# Side-chain replacements in a minibinder against mannose-1-phosphate guanylyltransferase

The target was a bacterial mannose-1-phosphate guanylyltransferase.

Target sequence: MIHNLMYIELKTGYCDDGPAWIGYVKTSKTKNTIYFNNHAFQKSIGNYSNYIDIENGDEYWISGLKKKESNRHWAGHGKIMIDQRAVKEYLTLINEQELPLHLFEIVKIEDTFPIERVHKLLNEKRA

Starting binder sequence: SEKLKEQIQEYKNYKKLYKEESERLKDSGNVVEVKKAFTETLYAMAEQIIKEHGLTPKEFAELVR

All structures and binding effects described here, however reasonable, were computed rather than measured.

## K35V/Y43E/E47F

In the starting binder, the first baseline, K35 contacted target N56 and G57 and formed a salt bridge with D58. Binder Y43 lay against target G13, Y14, N47 and Y48, and binder E47 against Y14. The variant ranked lower and could not be placed reliably on the target, possibly because it had lost both a charge pair and an aromatic contact.

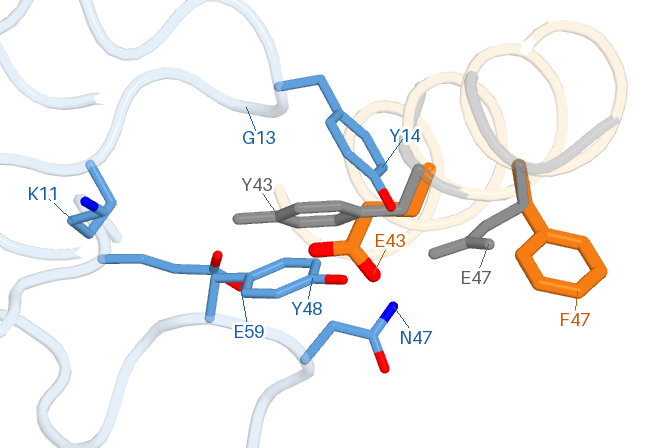
Y43E and E47F on the earlier pose near target Y14, N47 and Y48, with old side chains gray, new ones orange and target residues blue. Only one of the repeated predictions is pictured each time, with dashes for its possible hydrogen bonds; the description keeps to bonds found in a majority of the models.

## A46F/R65K

Binder A46 touched target Y14, while the terminal R65 hydrogen-bonded to target H77 and the A75 backbone. This pair ranked worse, with an uncertain binding position. Phenylalanine may have crowded Y14, and lysine may have been unable to reproduce the hydrogen bonds of arginine.

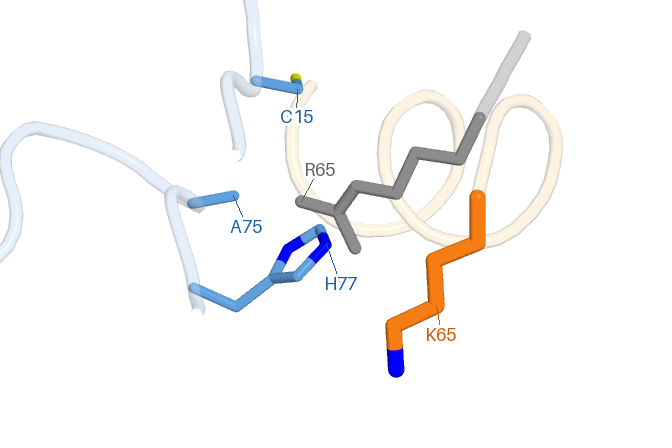
R65K near target C15, A75 and H77.

## E47W/P57F

Binder E47 rested against target Y14, and binder P57 against target W74. Placing aromatic residues at both positions lowered the ranking. No dependable complex emerged, so crowding by the larger rings was only a possible explanation.

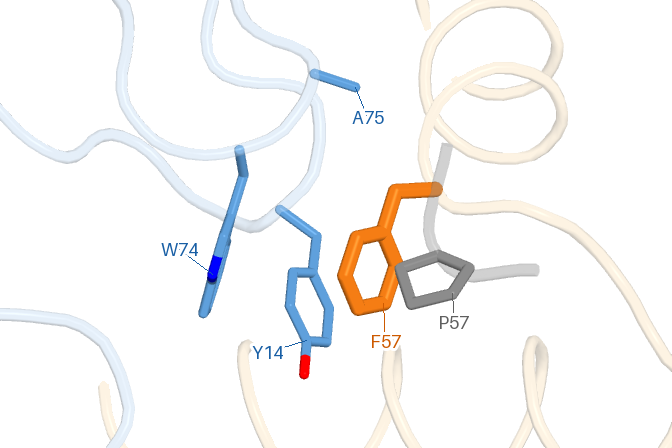
P57F near target Y14, W74 and A75.

## T39R/E47N

On the binder's second helix, T39 hydrogen-bonded to target E59 and E47 touched target Y14. The variant ranked better and became the baseline.

R39 formed a salt bridge with target E59 and a hydrogen bond to the G57 backbone, while binder N47 hydrogen-bonded to Y14. Binder K58 took over from P57 against target W74, and binder K35 and Y43 lost their packing with target G57 and G13, respectively. Adding a positive charge and removing a negative one probably suited this acidic surface, although neither replacement was tested alone.

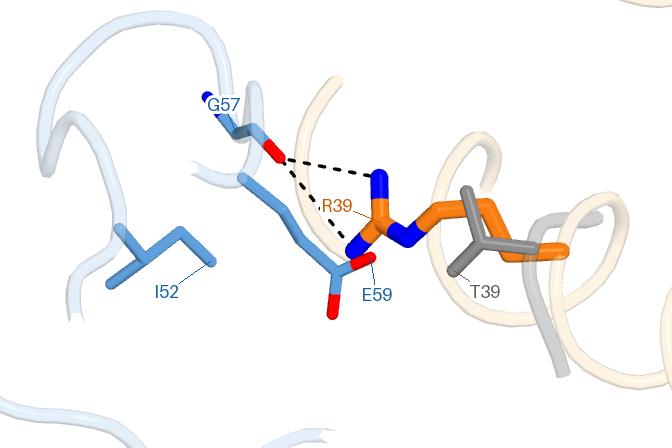
T39R near target I52, G57 and E59.

## G29P/V64A

Binder G29, in a loop, had no consistent target contact, whereas V64 on the third helix touched target Y14 and C15. The variant ranked below the baseline. A64 only grazed C15, although binder Y43 and P57 regained contact with target G13 and W74. Reduced nonpolar packing or a stiffer loop could have been responsible.

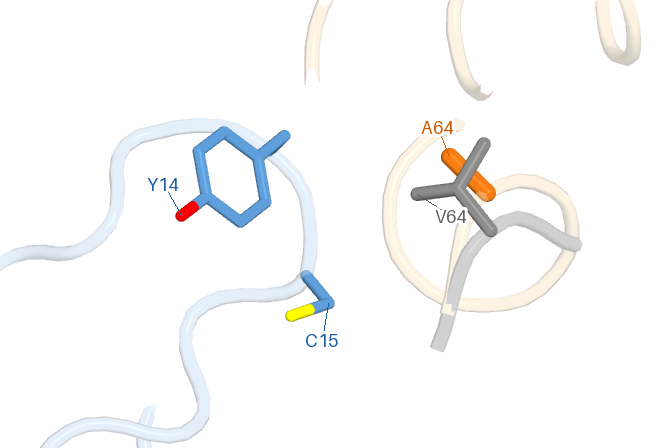
V64A near target Y14 and C15.

## A46V/K58E

Binder A46 sat against target Y14, and binder K58 against target W74. The replacements ranked far worse and left the binding position unresolved. Branched valine may have fitted poorly beside Y14, and the charge reversal may have been unfavorable near an acidic site.

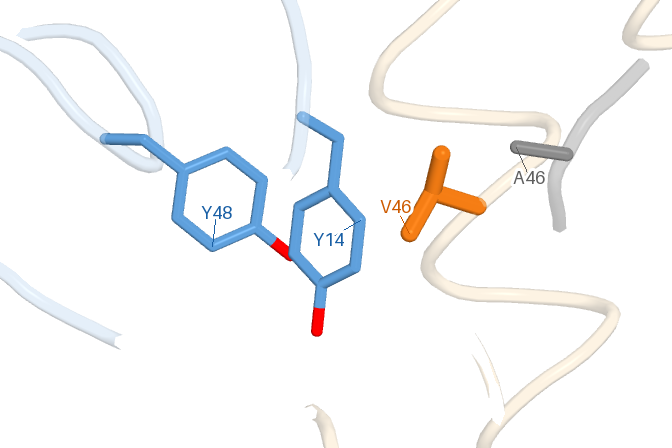
A46V near target Y14 and Y48.

## K58W/F60Y

On the binder's third helix, K58 contacted target W74 and F60 contacted target Y14. The ranking fell sharply, and no reliable complex was predicted. Tryptophan may have been too bulky, or the added tyrosine hydroxyl may have disturbed nonpolar packing.

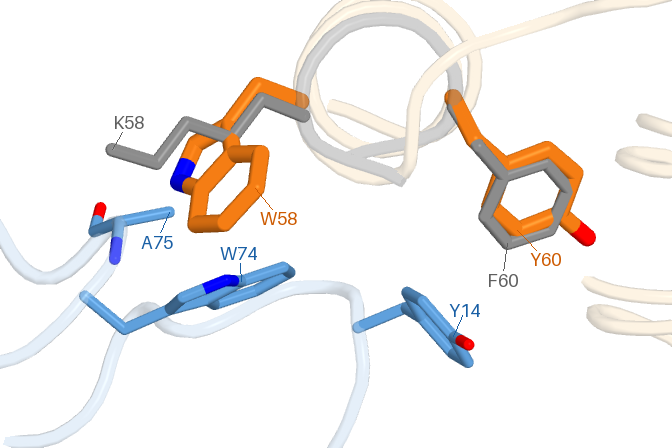
K58W and F60Y on the earlier pose near target Y14, W74 and A75.

## Y43W/P57F

Binder Y43 lay against target Y14, N47 and Y48, while binder P57 only brushed target Y14, Y48 and W74. This variant ranked lower. F57 made fuller contact with W74, and W43 kept target Y14 and N47 but lost Y48, suggesting that tyrosine matched the local shape better.

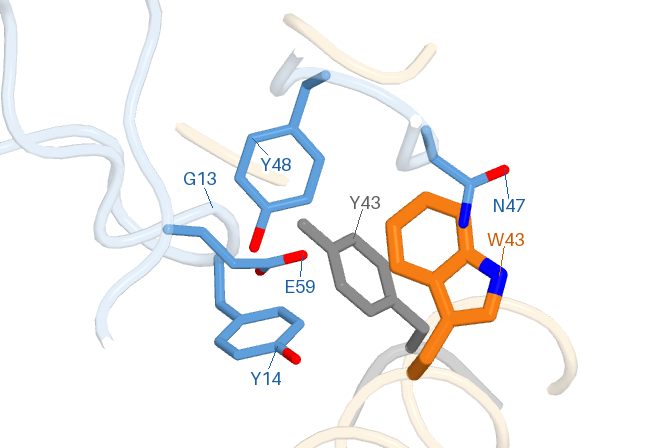
Y43W near target Y14, N47 and Y48.

## Y11W/V31I

In the baseline, Y11 on the binder's first helix made only marginal contact with target Y14 and C15, as did binder V31 with target E55 and N56. The pair ranked higher and was carried forward.

W11 settled against Y14 and C15, whereas I31 stayed peripheral. Binder K35 regained target G57, and binder K15 lost C15. The broader indole ring plausibly covered the Y14 loop better, though its effect was not separated from that of I31.

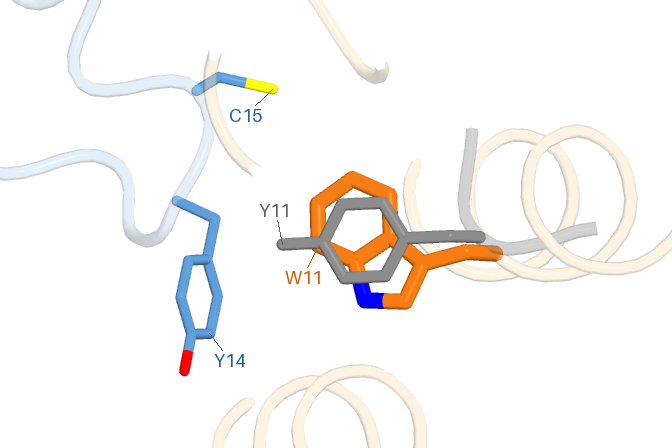
Y11W near target Y14 and C15.

## E20S/E40K/K51A

Binder E20 on the first helix, and E40 and K51 on the second, had no persistent contact with the target. The variant ranked better and became the new baseline. The new residues made no persistent contact either, so the interface did not explain the gain. A more positive net charge or a change within the binder's fold may have contributed.

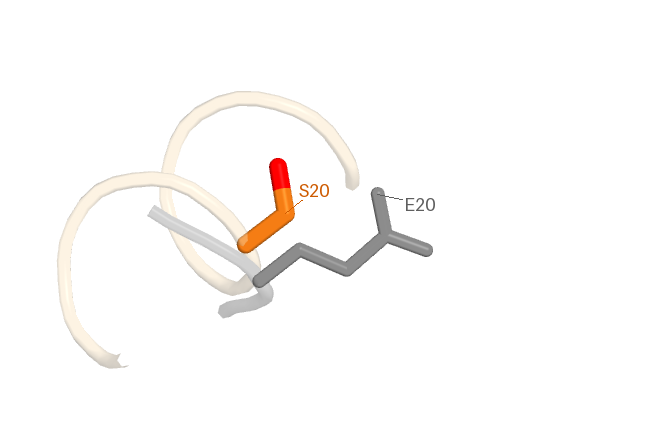
E20S, with no target residue close enough to be drawn.

## N47M/P57R/A61M

Binder N47 hydrogen-bonded to target Y14, binder P57 skimmed target Y14, Y48 and W74, and binder A61 touched W74. Together the replacements ranked far lower, and the binder could not be positioned with confidence. Methionine at 47 presumably gave up the hydrogen bond, and the longer side chains at 57 and 61 may have crowded W74.

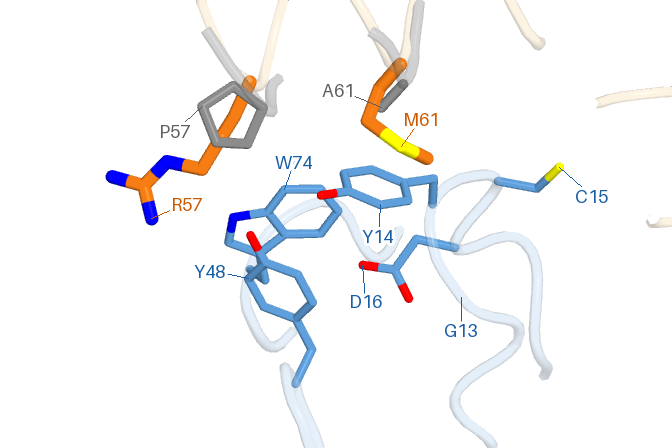
A61M and P57R on the earlier pose near target Y14, Y48 and W74.

## K15H/V32F

Binder K15 hydrogen-bonded to the backbone of target T12, and binder V32 touched target G57. The result ranked worse than the baseline. H15 contacted target C15 without the T12 bond, while F32 spread across target I52 and I54 through G57. Wider contact with this largely polar patch may not have repaid the lost bond and positive charge.

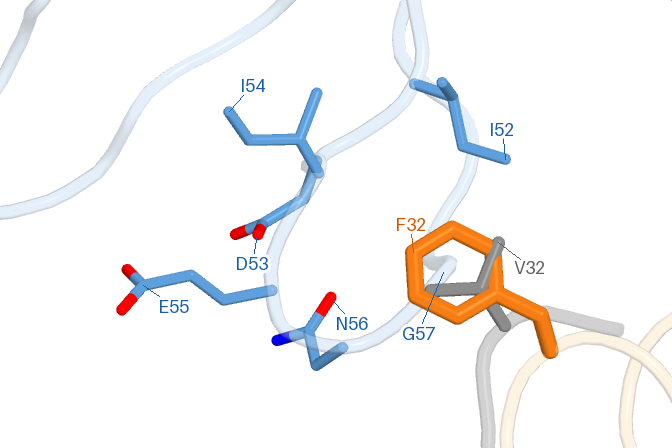
V32F near target residues I52 through G57.

## I50R/K58Q/R65Q

Binder I50 touched target Y14, and binder K58 touched target W74. Binder R65 hydrogen-bonded to the backbones of target C15 and A75 and lay against H77. The variant ranked much worse, with no trustworthy binding geometry. A charge introduced beside Y14, or the loss of the basic residues near W74 and H77, could have accounted for this.

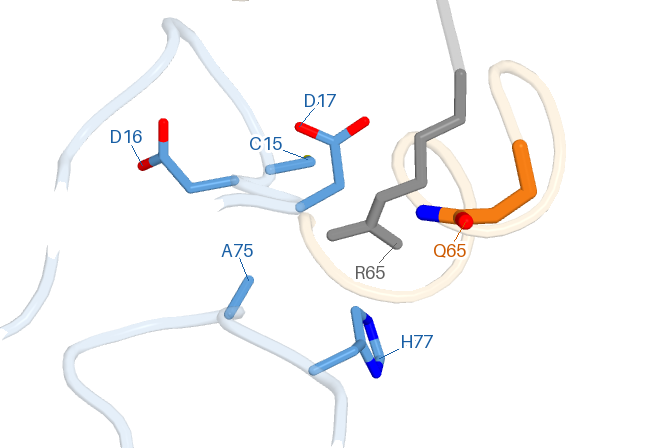
R65Q near target C15, D16, A75 and H77.

## Y43E/R65S

Binder Y43 engaged target Y14, N47 and Y48, while binder R65 linked target C15, A75 and H77. This combination ranked far below the baseline. E43 hydrogen-bonded to target Y14 and N47, but S65 made no lasting contact, and binder N47 lost its bond to Y14. The new polar bonds apparently could not make up for the aromatic packing and the reach of arginine.

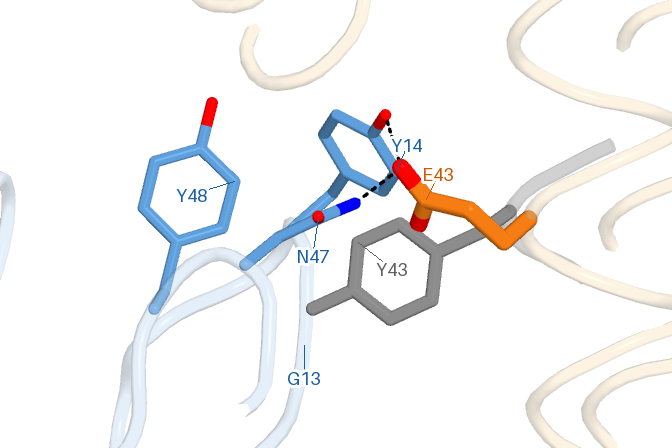
Y43E near target G13, Y14, N47 and Y48.

## I31A/K36R/F60L

Binder I31 lightly touched target E55 and N56, binder K36 grazed target I52, and binder F60 rested against target Y14. A much lower ranking followed, without a well-defined complex. Losing the ring beside Y14 was a plausible cause, but the peripheral replacements could not be excluded.

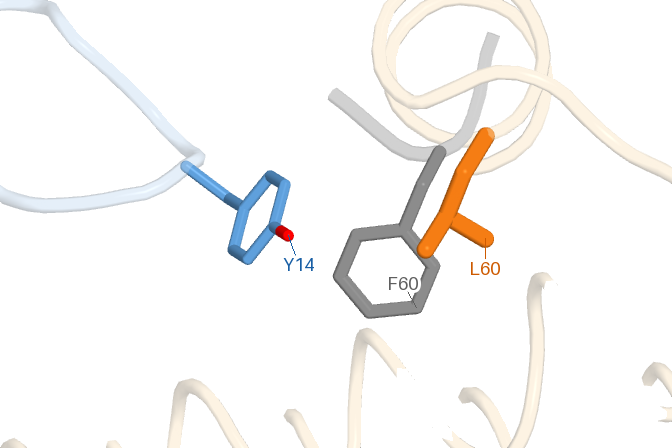
F60L on the earlier pose near target Y14.

## V32N/Y43I

Binder V32 contacted target G57, and binder Y43 contacted target Y14, N47 and Y48. The variant ranked far worse, and its placement was uncertain. Isoleucine may have been too short to span the target tyrosines, and asparagine may have weakened the second helix.

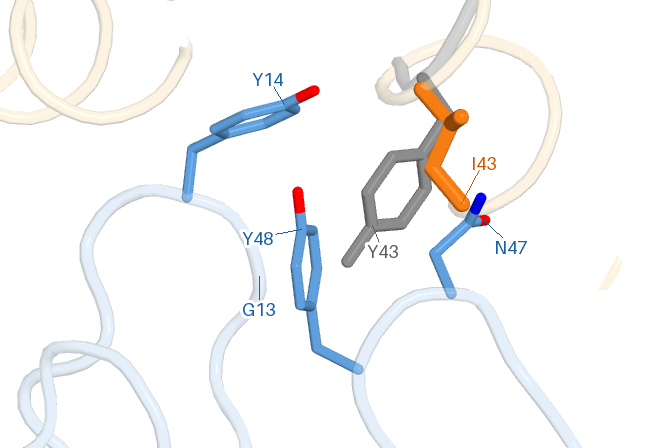
Y43I on the earlier pose near target Y14, N47 and Y48.

## K35R/Y43F

Binder K35 hydrogen-bonded to the target N56 backbone, touched G57 and paired with D58, while binder Y43 met target Y14, N47 and Y48. These conservative replacements ranked much lower and gave no reliable arrangement. The geometry of lysine, the tyrosine hydroxyl or both may have mattered beyond charge and aromaticity.

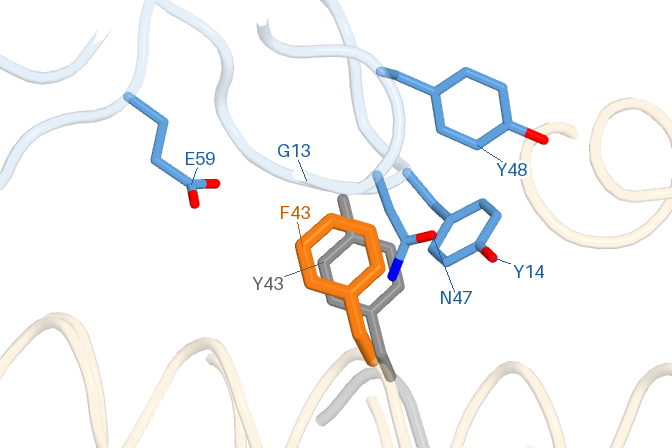
Y43F near target Y14, N47, Y48 and E59.

## A46S/V64M

Binder A46 and V64 both touched target Y14, and V64 also reached C15. The variant dropped far below the baseline in rank. S46 kept Y14, but M64 retained only C15, and binder W11 also lost Y14. Although binder R65 gained a hydrogen bond to target H77, looser packing around Y14 probably outweighed it.

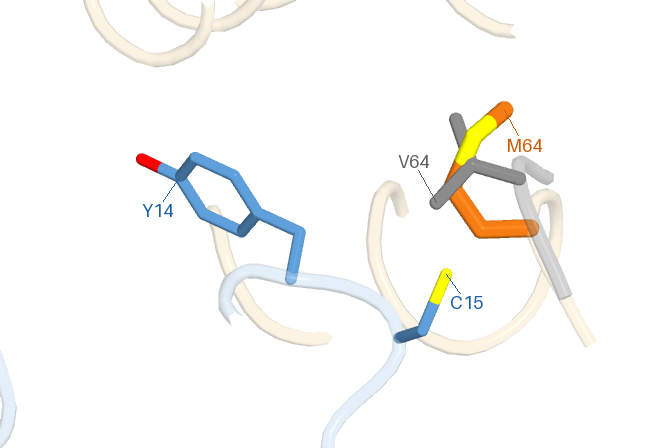
V64M near target Y14 and C15.

## I31R/K35N

Binder I31 lay at the edge of target E55 and N56, while binder K35 engaged target N56, G57 and D58. The pair ranked far worse, and the predicted complex was unreliable. Neutral asparagine could not form the D58 salt bridge, and an arginine one helical turn away apparently did not compensate.

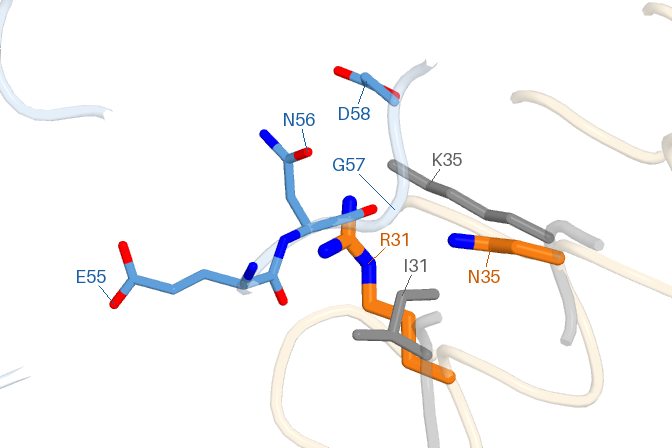
K35N and I31R on the earlier pose near target E55, N56, G57 and D58.

## Y11W/E20S/V31I/T39R/E40K/E47N/K51A

The best design combined these retained replacements. It ranked far better than the start, and its interface was predicted with confidence.

Final binder sequence: SEKLKEQIQEWKNYKKLYKSESERLKDSGNIVEVKKAFRKTLYAMANQIIAEHGLTPKEFAELVR

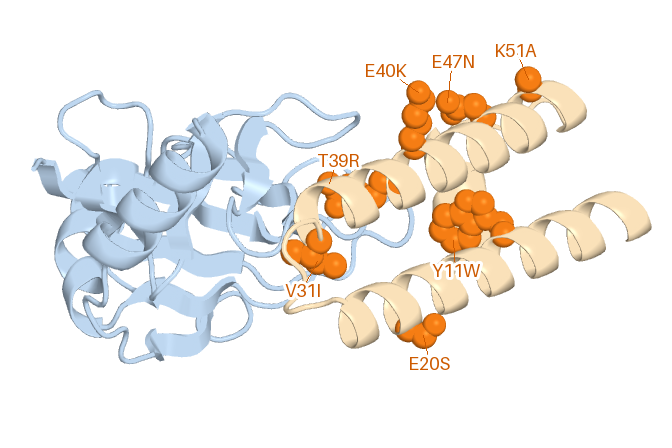
The final complex, with the target pale blue, the binder pale orange and side chains that differ from the start as orange spheres.

The predictions favored a binder that surrounded target Y14 with aromatic residues at 11, 43 and 60, a small alanine at 46, aliphatic residues at 50 and 64, and a hydrogen-bonding asparagine at 47. They also favored basic residues facing the acidic strand, with binder K35 paired to target D58 and binder R39 to E59, beside a compact V32. At the margins, binder K15 and R65 bonded to the target backbone, and binder K58 and A61 lay against W74.

The predictions disfavored every variant that replaced binder K35, Y43, F60, V64 or R65, even conservatively, and every one that enlarged A46 or P57. Because replacements always came in groups, these preferences remained inferences about individual positions. Overall, the predicted binding was best when close packing around Y14 was preserved and the neighboring acidic residues were met with positive charge.